The site on ScpB, a subunit of the SMC-Scp complex from Actinomycetota, posed a problem of mixed chemistry: nonpolar helical surfaces had to be covered while the charged side chains and exposed backbone around them stayed hydrogen-bonded or solvated. An 88-residue minibinder was varied against this site. All structures and binding effects described here, however plausible, were computed rather than measured.

Target sequence: MDSDVTNREFPDLDPTLVPADVRAALEAILLVATDPVPPTVLAQLLEVSVETIEALCDYLADSYAQEERGFTISRIAGGYRYQTSDAQAPYVERFVLEGQSTRLSSAALETLAIVAYKQPVSRAQIASIRGVNVDGVTRTLQQRGYIKEVARDPGPGNAAMYGTTALFLEGIGIDSLNELPNLSDFVPEAEVVETLEAVLLGEETELEDETATDAQDASPPK

Starting binder sequence: MSSVYVPSAKSLLSKYYDGDGDDEEDLLDDLFDDDDEKELFYEFMEKFNEYVIKNRFNVVEQKRQFFIYFLLFMLYIALYRLLKAAQQ

Predicted complex (target, then binder):
């Protein structure tokens, strides 16, 4: 099992014998990758065995630690990626957490969350959820570049409908809105969450009964 | 125990919430209406920290993940407050 003639590298378990261009390519791939890269993918790309990839990554991580580098290669979620060394975490924390201000008021945080999950959404719809006027906070979020008008409500008044921006996606580090977590992921009681999600999605609420007049405009049965 | 560095809740909140406060309790008093909401936040933080440790996120990724899940938590708080108001 030691040799595979389809692989470029034969001394699979000695990473010091891996050609420099293969090592450099591995480093370059991991440097630009946004997610951990499975060793099978690296093996295919670099035309070496999976065992060679694993040995090389271990060797590089040890070399970085011996040189007291500020970064290393880690195996996370079945793949490899660069990350900062734990010894440097306090410096990295200061840079990451004390850098440019992204601070928002509680009103702005709530409003931004509503737009992110309910978009496209009008100010009236946001105000209905928040229980207060939202003109000022929506203006602030627009000025910060987190939300923008994405549509117009065809109903009376032709109200502006808001959505999040590319800057918002960049700020939270996701490629698309589909990567936003579900409401149930980190909050209590799944049954309560389902009720709250129904309210958020704009379905007619079952919070109270209504008269027959409401039946003319009521939502269809679920 | 693990090699995962976990910033304090105060450190993470201070990055994203503009409230006035010298310590964590002051920020929570400013952000939340009552002790029930603070307890929900502590439960949220416990789950978030477990998520960070399980995935071995570095500080950069922890910051990004916190912002996403903190927004989700703030959405939950907004809806929670809406339901409380509707029950009056």
């Amino acid at each position: 099992m030691d040799s595979d003639v389809t692989n470029r590298e034969f001394p699979d378990l000695d990473p010091t014998l891996v050609p420099a261009d293969v090592r450099a390519a591995l480093e370059a791939i991991l440097l630009v990758a946004t997610d951990p890269v499975p060793p099978t993918v690296l093996a295919q790309l670099l035309e070496v065995s999976v065992e060679t990839i694993e040995a090389l990554c271990d060797y590089l991580a040890d070399s970085y630690a011996q040189e007291e580098r500020g970064f290393t290669i880690s195996r996370i979620a079945g793949g490899y990626r660069y990350q900062t060394s734990d010894a440097q975490a306090p410096y990295v924390e200061r840079f990451v957490l004390e850098g440019q201000s992204t601070r928002l008021s509680s009103a702005a945080l709530e409003t931004l969350a509503i737009v992110a999950y309910k978009q496209p959404v009008s100010r009236a719809q946001i105000a209905s959820i928040r229980g207060v006027n939202v003109d000022g906070v929506t203006r602030t979020l627009q000025q910060r570049g987190y939300i923008k008008e994405v549509a117009r409500d065809p109903g009376p008044g032709n109200a502006a409908m808001y959505g999040t921006t590319a800057l918002f996606l960049e700020g939270i580090g996701i490629d698309s809105l589909n990567e936003l977590p579900n409401l149930s992921d980190f909050v209590p009681e799944a049954e309560v969450v389902e009720t709250l999600e129904a309210v958020l999605l704009g379905e007619e609420t079952e919070l109270e009964d209504e008269t027959a007049t409401d039946a003319q405009d009521a939502s269809p049965p679920k | 125990m693990s090699s995962v560095y976990v910033p304090s809740a105060k450190s993470l909140l201070s990055k994203y919430y503009d409230g006035d406060g010298d310590d964590e309790e002051d920020l929570l008093d400013d952000l939340f209406d009552d002790d029930d909401e603070k307890e929900l936040f502590y439960e949220f933080m416990e789950k978030f920290n477990e998520y960070v440790i399980k995935n071995r996120f570095n500080v950069v990724e922890q910051k990004r993940q916190f912002f996403i899940y903190f927004l989700l938590f703030m959405l939950y708080i907004a809806l929670y407050r809406l339901l409380k108001a509707a029950q009056q």

Each variant was compared with the parent sequence, the best design up to that point. Target residues are labelled as such; all others belong to the binder.

The first variant, Y69→E + F70→Y + L75→V, altered three residues of helix 4. Y69 had touched target P181 and F186, F70 target L109, and L75 target I114, Y117 and L200. In predicted binding, the parent held a large advantage. The variant could not be placed reliably, perhaps because a largely nonpolar face had become more polar and less well filled.

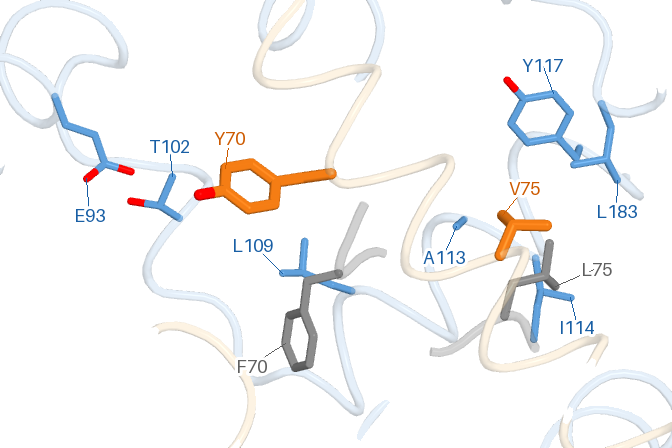
L75→V and F70→Y near target L109, I114 and Y117, with old side chains in gray, new ones in orange and target residues in blue. Each close-up shows one of several predicted models, with close polar atoms joined by dashes; the text goes by what most predictions agree on, which may be fewer bonds.

Y16→R + Y69→F replaced Y16, whose backbone bonded to that of target L104, and Y69, which lay against target P181 and F186. The pair amounted to a large downgrade in predicted binding. No dependable binding geometry emerged, so the contacts offered no explanation.

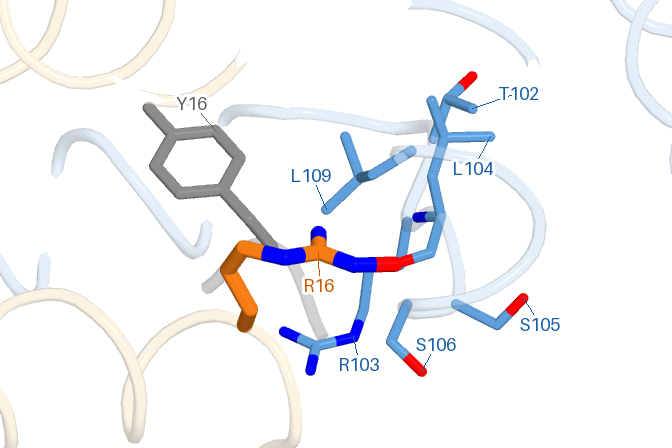
Y16→R beside target R103, L104 and S105.

Y17→F + F44→L changed a loop residue covering target S105, S106 and L109, and a helix 3 residue touching target F186. The predicted interface was much worse than the parent's. Both side chains kept their partners, but backbone hydrogen bonds from position 17 to target R103 and from D18 to target S105 disappeared, suggesting a disturbed loop.

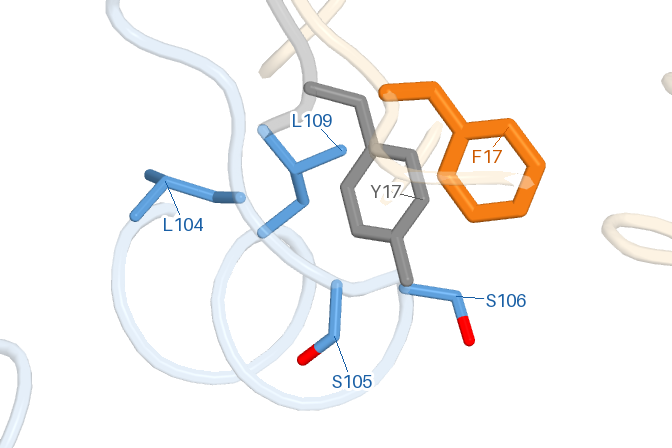
Y17→F beside target S105, S106 and L109.

The binder was next changed by Y5→Q + Y80→P. Y5 had rested on target A89 and hydrogen-bonded to target E93, while Y80 grazed target L196. Severe impairment of binding was predicted. Neither new residue held a stable contact, the binder shifted, and S11 also lost its bond to target E93. Removing the ring and putting proline into helix 4 could each have contributed.

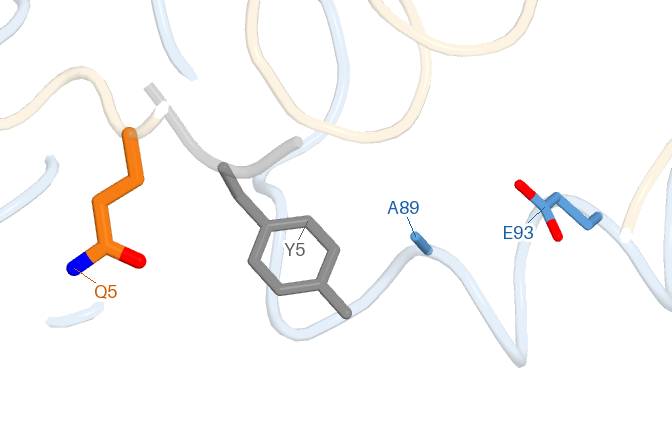
Y5→Q near target A89 and E93.

N58→D + I68→K replaced a loop residue touching target Q83 and a helix 4 residue touching target I172 and P181. Against the parent, the predicted advantage went to the variant, and both mutations were carried forward. D58 hydrogen-bonded to both the backbone and side chain of target T84, while K68 still reached target P181. A carboxylate accepting two bonds from this strand plausibly anchored the loop, although its effect was not isolated.

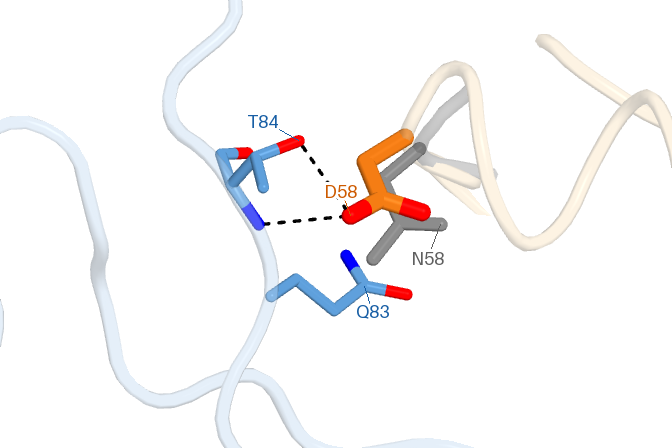
N58→D beside target Q83 and T84.

D58→N + L75→M restored the amide beside target Q83 and T84 and replaced the leucine lying against target A113, I114, Y117 and L200. This was a steep downgrade in modelled binding. M75 kept those neighbours, but N58 lost both bonds to target T84, and a salt bridge between E61 and target R81 disappeared. The pattern supported a role for aspartate without clearing methionine.

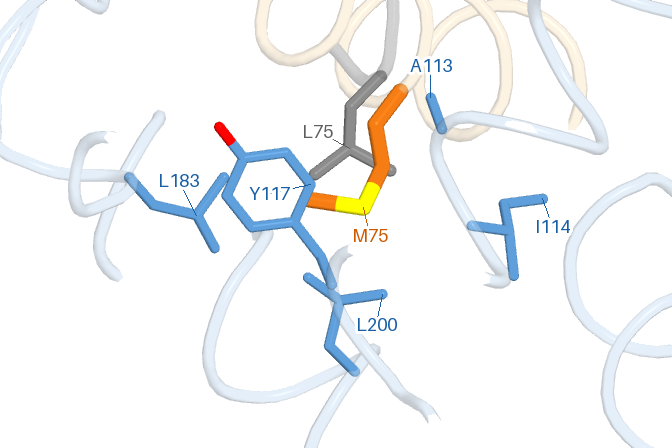
L75→M among target A113, I114, Y117 and L200.

In K47→F + D58→Q + Y76→G, the outgoing K47 had touched target F186 and bonded to the backbone of target V187, D58 had held target T84, and Y76 had covered target V187, P188 and L196. The computed interface was worse than the parent's. F47 kept only the contact with target F186, Q58 bonded to the backbone of target Y82 instead, and G76 made no lasting contact. Lost hydrogen bonds and a flexible glycine within a helix were both likely costs.

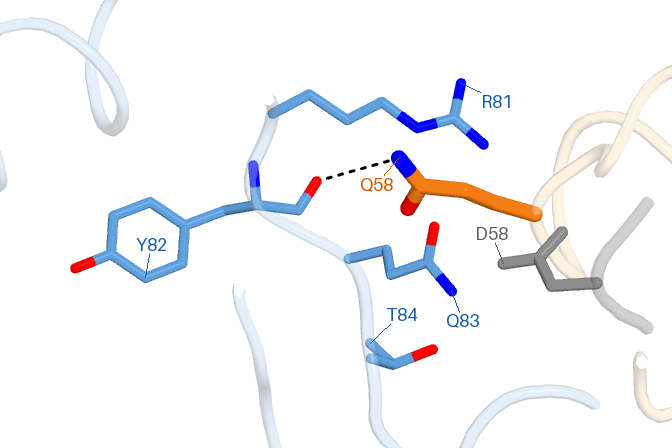
D58→Q beside target R81, Y82, Q83 and T84.

K15→A + L75→Y removed a lysine bonded to the backbone of target V96 and Q100, and the leucine facing target A113, I114, Y117 and L200. Enhanced binding was predicted, and the variant became the parent sequence. A15 lay against target L97 and Q100, while Y75 kept the leucine's partners and added target K118 and L183. The ring probably covered this broad patch more fully, though alanine may have shared in the gain.

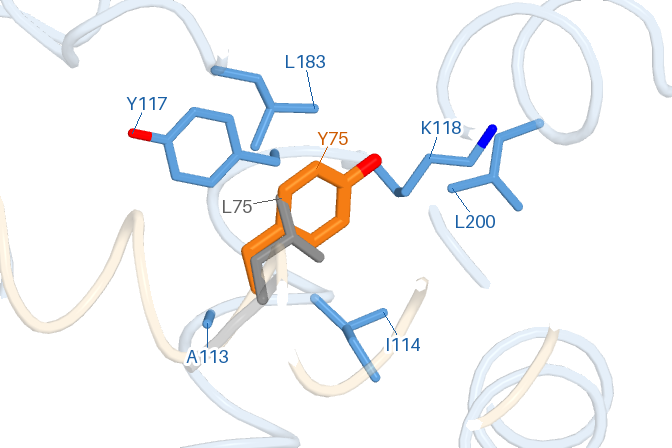
Y75 replacing L75 among target I114, Y117, K118 and L183.

L31→V + L71→F shortened the helix 2 residue touching target S106 and enlarged the one seated among target L112, A113 and F168. The parent came out far ahead in predicted binding. V31 only skimmed target S106, whereas F71 additionally reached target A116. Contacts also vanished at D18, F57 and L72, so the ring may have been too bulky to let the binder settle.

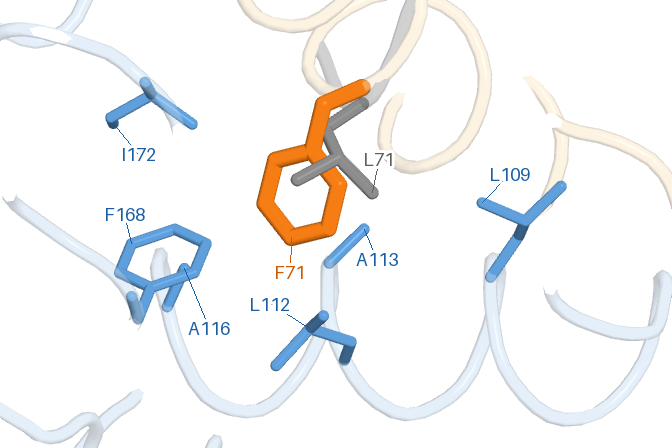
L71→F among target L112, A113, A116 and F168.

F44→S + L71→N + L79→V altered contacts with target F186, with target L112, A113 and F168, and with target L196 and L200, respectively. Together they were a major downgrade in predicted binding. The model found no convincing complex, plausibly because two polar groups and a shorter side chain suited these nonpolar surfaces poorly.

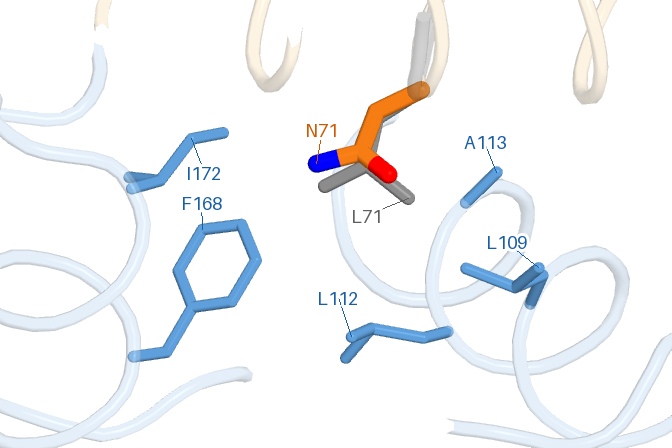
L71→N near target L112, A113 and F168, with the variant laid onto the parent's pose.

D58→W + L79→V replaced the aspartate bonded to target Q83 and T84 and the leucine spanning target L196 and L200. The resulting interface was predicted to be worse than the parent's. W58 lay across target R81, Q83 and T84 without hydrogen bonds, and V79 reached only target L196. Added bulk apparently did not make up for these two losses.

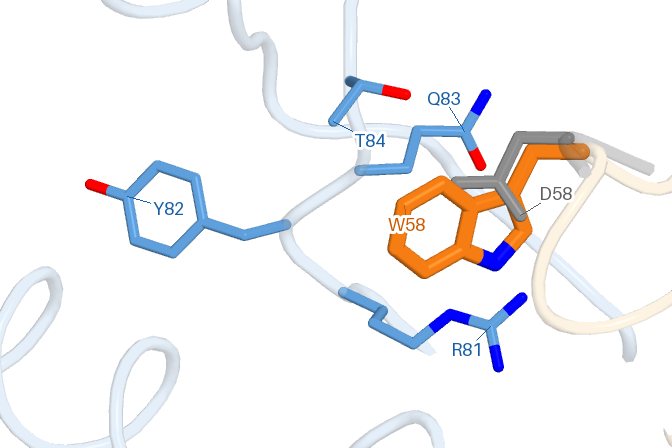
D58→W beside target R81, Q83 and T84.

Helix 4 was then changed by K63→F + L72→A + Y80→R. K63 had lain along target V96 and L97, L72 had touched target Y117, P181, N182 and L183, and Y80 had just brushed target L196. The predicted result was enhanced binding, and all three mutations were kept. F63 contacted target E93, V96 and L97, A72 retained target Y117 and P181, and R80 had no persistent partner. Phenylalanine may have suited the valine and leucine better than a charged residue, and alanine may have eased crowding, but the effects were not separable.

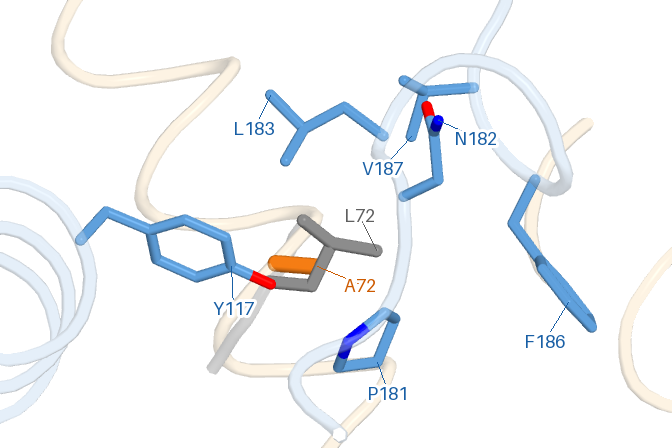
L72→A near target Y117, P181, N182 and L183.

Y17→E + M74→Y replaced the ring over target S105, S106 and L109 and a methionine in marginal contact with target L109, E110 and A113. Predicted binding strongly favored the parent. No reliable pose was obtained, leaving charge at position 17 and bulk at position 74 as possible causes.

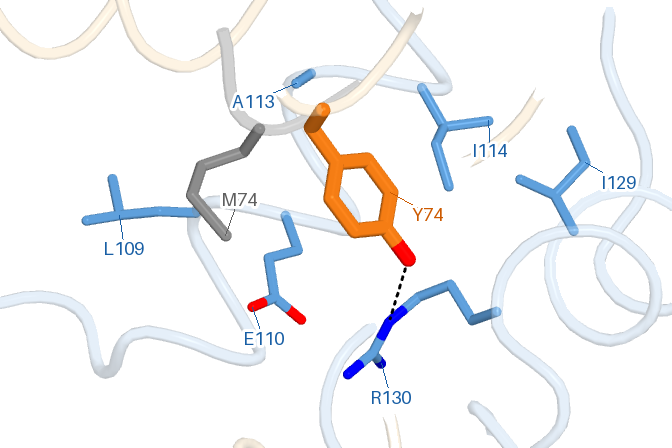
M74→Y near target L109, E110 and A113.

Y17→H + L82→H exchanged the same tyrosine, along with a leucine touching target I129 and L200. The pair was about neutral for predicted binding, and the parent was retained. H17 kept the tyrosine's partners and bonded to the backbone of target L104. H82 bonded to target E203 and the backbone of target S128 and I129. The new bonds may only have repaid the cost of removing polar groups from water.

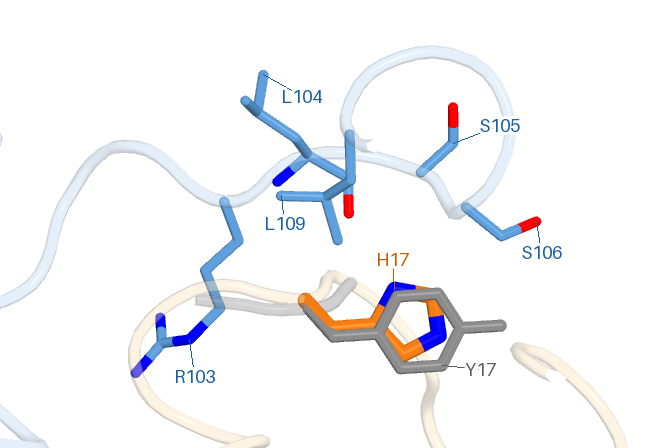
Y17→H beside target L104, S105, S106 and L109.

R56→F + F63→H changed a loop residue whose backbone bonded to target Q83, and the ring against target E93, V96 and L97. The modelled interface fell below the parent's. F56 preserved the backbone bond, while H63 gained a hydrogen bond to target E93 but lost target L97. Nonpolar coverage seemed the more valuable at position 63, although removing the arginine may also have mattered.

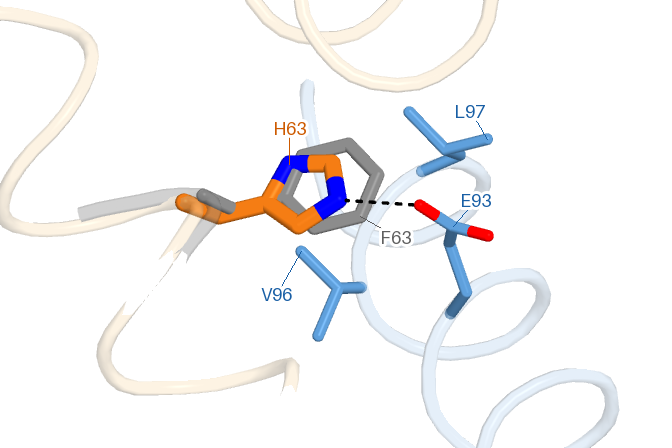
F63→H beside target E93, V96 and L97.

S14→N + Y75→I altered S14, bonded through its backbone to target R103, and Y75, which covered target A113, I114, Y117, K118 and L183 and in this parent bonded to target E197. Binding was predicted to be heavily impaired. N14 kept its bond and I75 the same five neighbours, but the link to target E197 was lost, as were contacts at A72 and A78. This suggested that the tyrosine's reach and hydroxyl were useful.

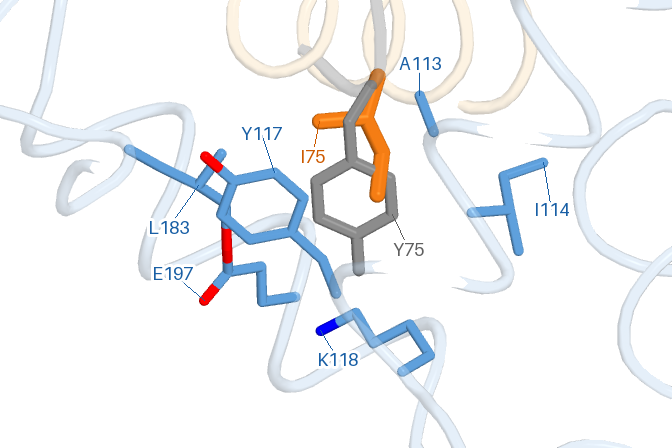
Y75→I among target I114, Y117, K118, L183 and E197.

Y17→E + F63→Y + A72→I replaced residues touching target S105, S106 and L109, target E93, V96 and L97, and target Y117 and P181, respectively. The parent had a wide predicted advantage. E17 retained only target L109. Y63 added a hydrogen bond to target E93, but S11 lost its own, and I72 added target L183. Poorer coverage by glutamate was a plausible cause, as both variants carrying it fared badly, though neither tested it alone.

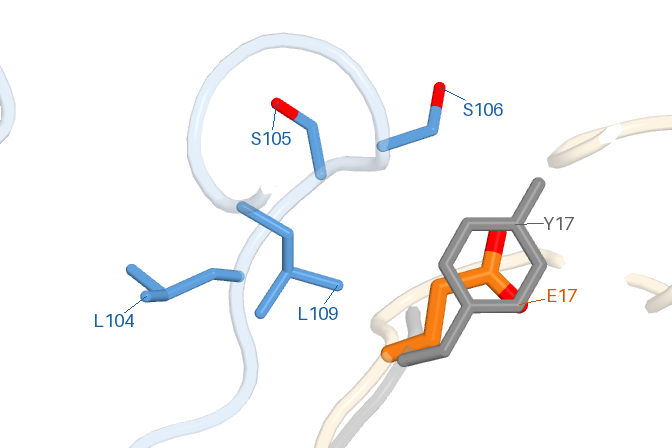
Y17→E beside target S105, S106 and L109.

The best design overall carried K15→A + N58→D + K63→F + I68→K + L72→A + L75→Y + Y80→R. Its interface was modelled with confidence, and its predicted binding was far better than that of the starting design.

Final binder sequence: MSSVYVPSAKSLLSAYYDGDGDDEEDLLDDLFDDDDEKELFYEFMEKFNEYVIKNRFDVVEQFRQFFKYFLAFMYYIALRRLLKAAQQ

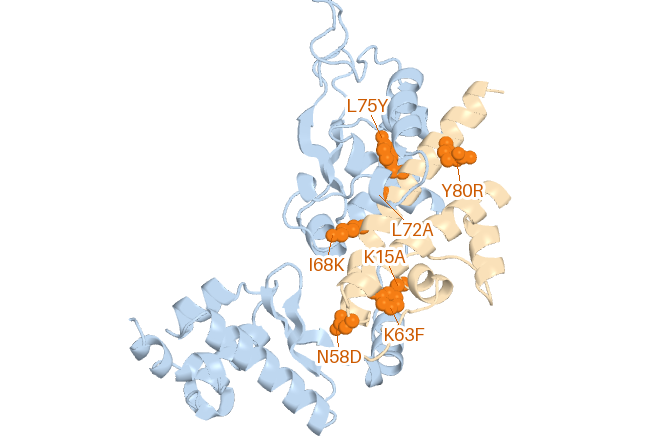
The whole final complex, with the target in pale blue, the binder in pale orange and side chains differing from the start as orange spheres.

Every variant combined mutations, so preferences at single positions remained inferences. The predictions favored a largely nonpolar face on helix 4: phenylalanine at 63 against target V96 and L97, leucine at 71 against target L112 and F168, alanine at 72, tyrosine at 75 spanning target Y117 and L183 and bonding to target E197, and leucine at 79. Aromatic residues at 44 and 69 flanked target F186. Around this core, the predictions favored aspartate at 58 for target T84, tyrosine at 5 for target E93, and a ring able to hydrogen-bond, tyrosine or histidine, at 17. Salt bridges from E61 to target R81 and from R81 to target E110 completed the interface.

The predictions argued against glutamate at 17, asparagine, glutamine or tryptophan at 58, polar rings at 63, phenylalanine or asparagine at 71, aliphatic side chains at 75, valine at 79, and proline or glycine within helix 4. Extra contacts alone did not ensure better predicted binding; the favored side chains appeared to match both the size and the polarity of the surface they covered.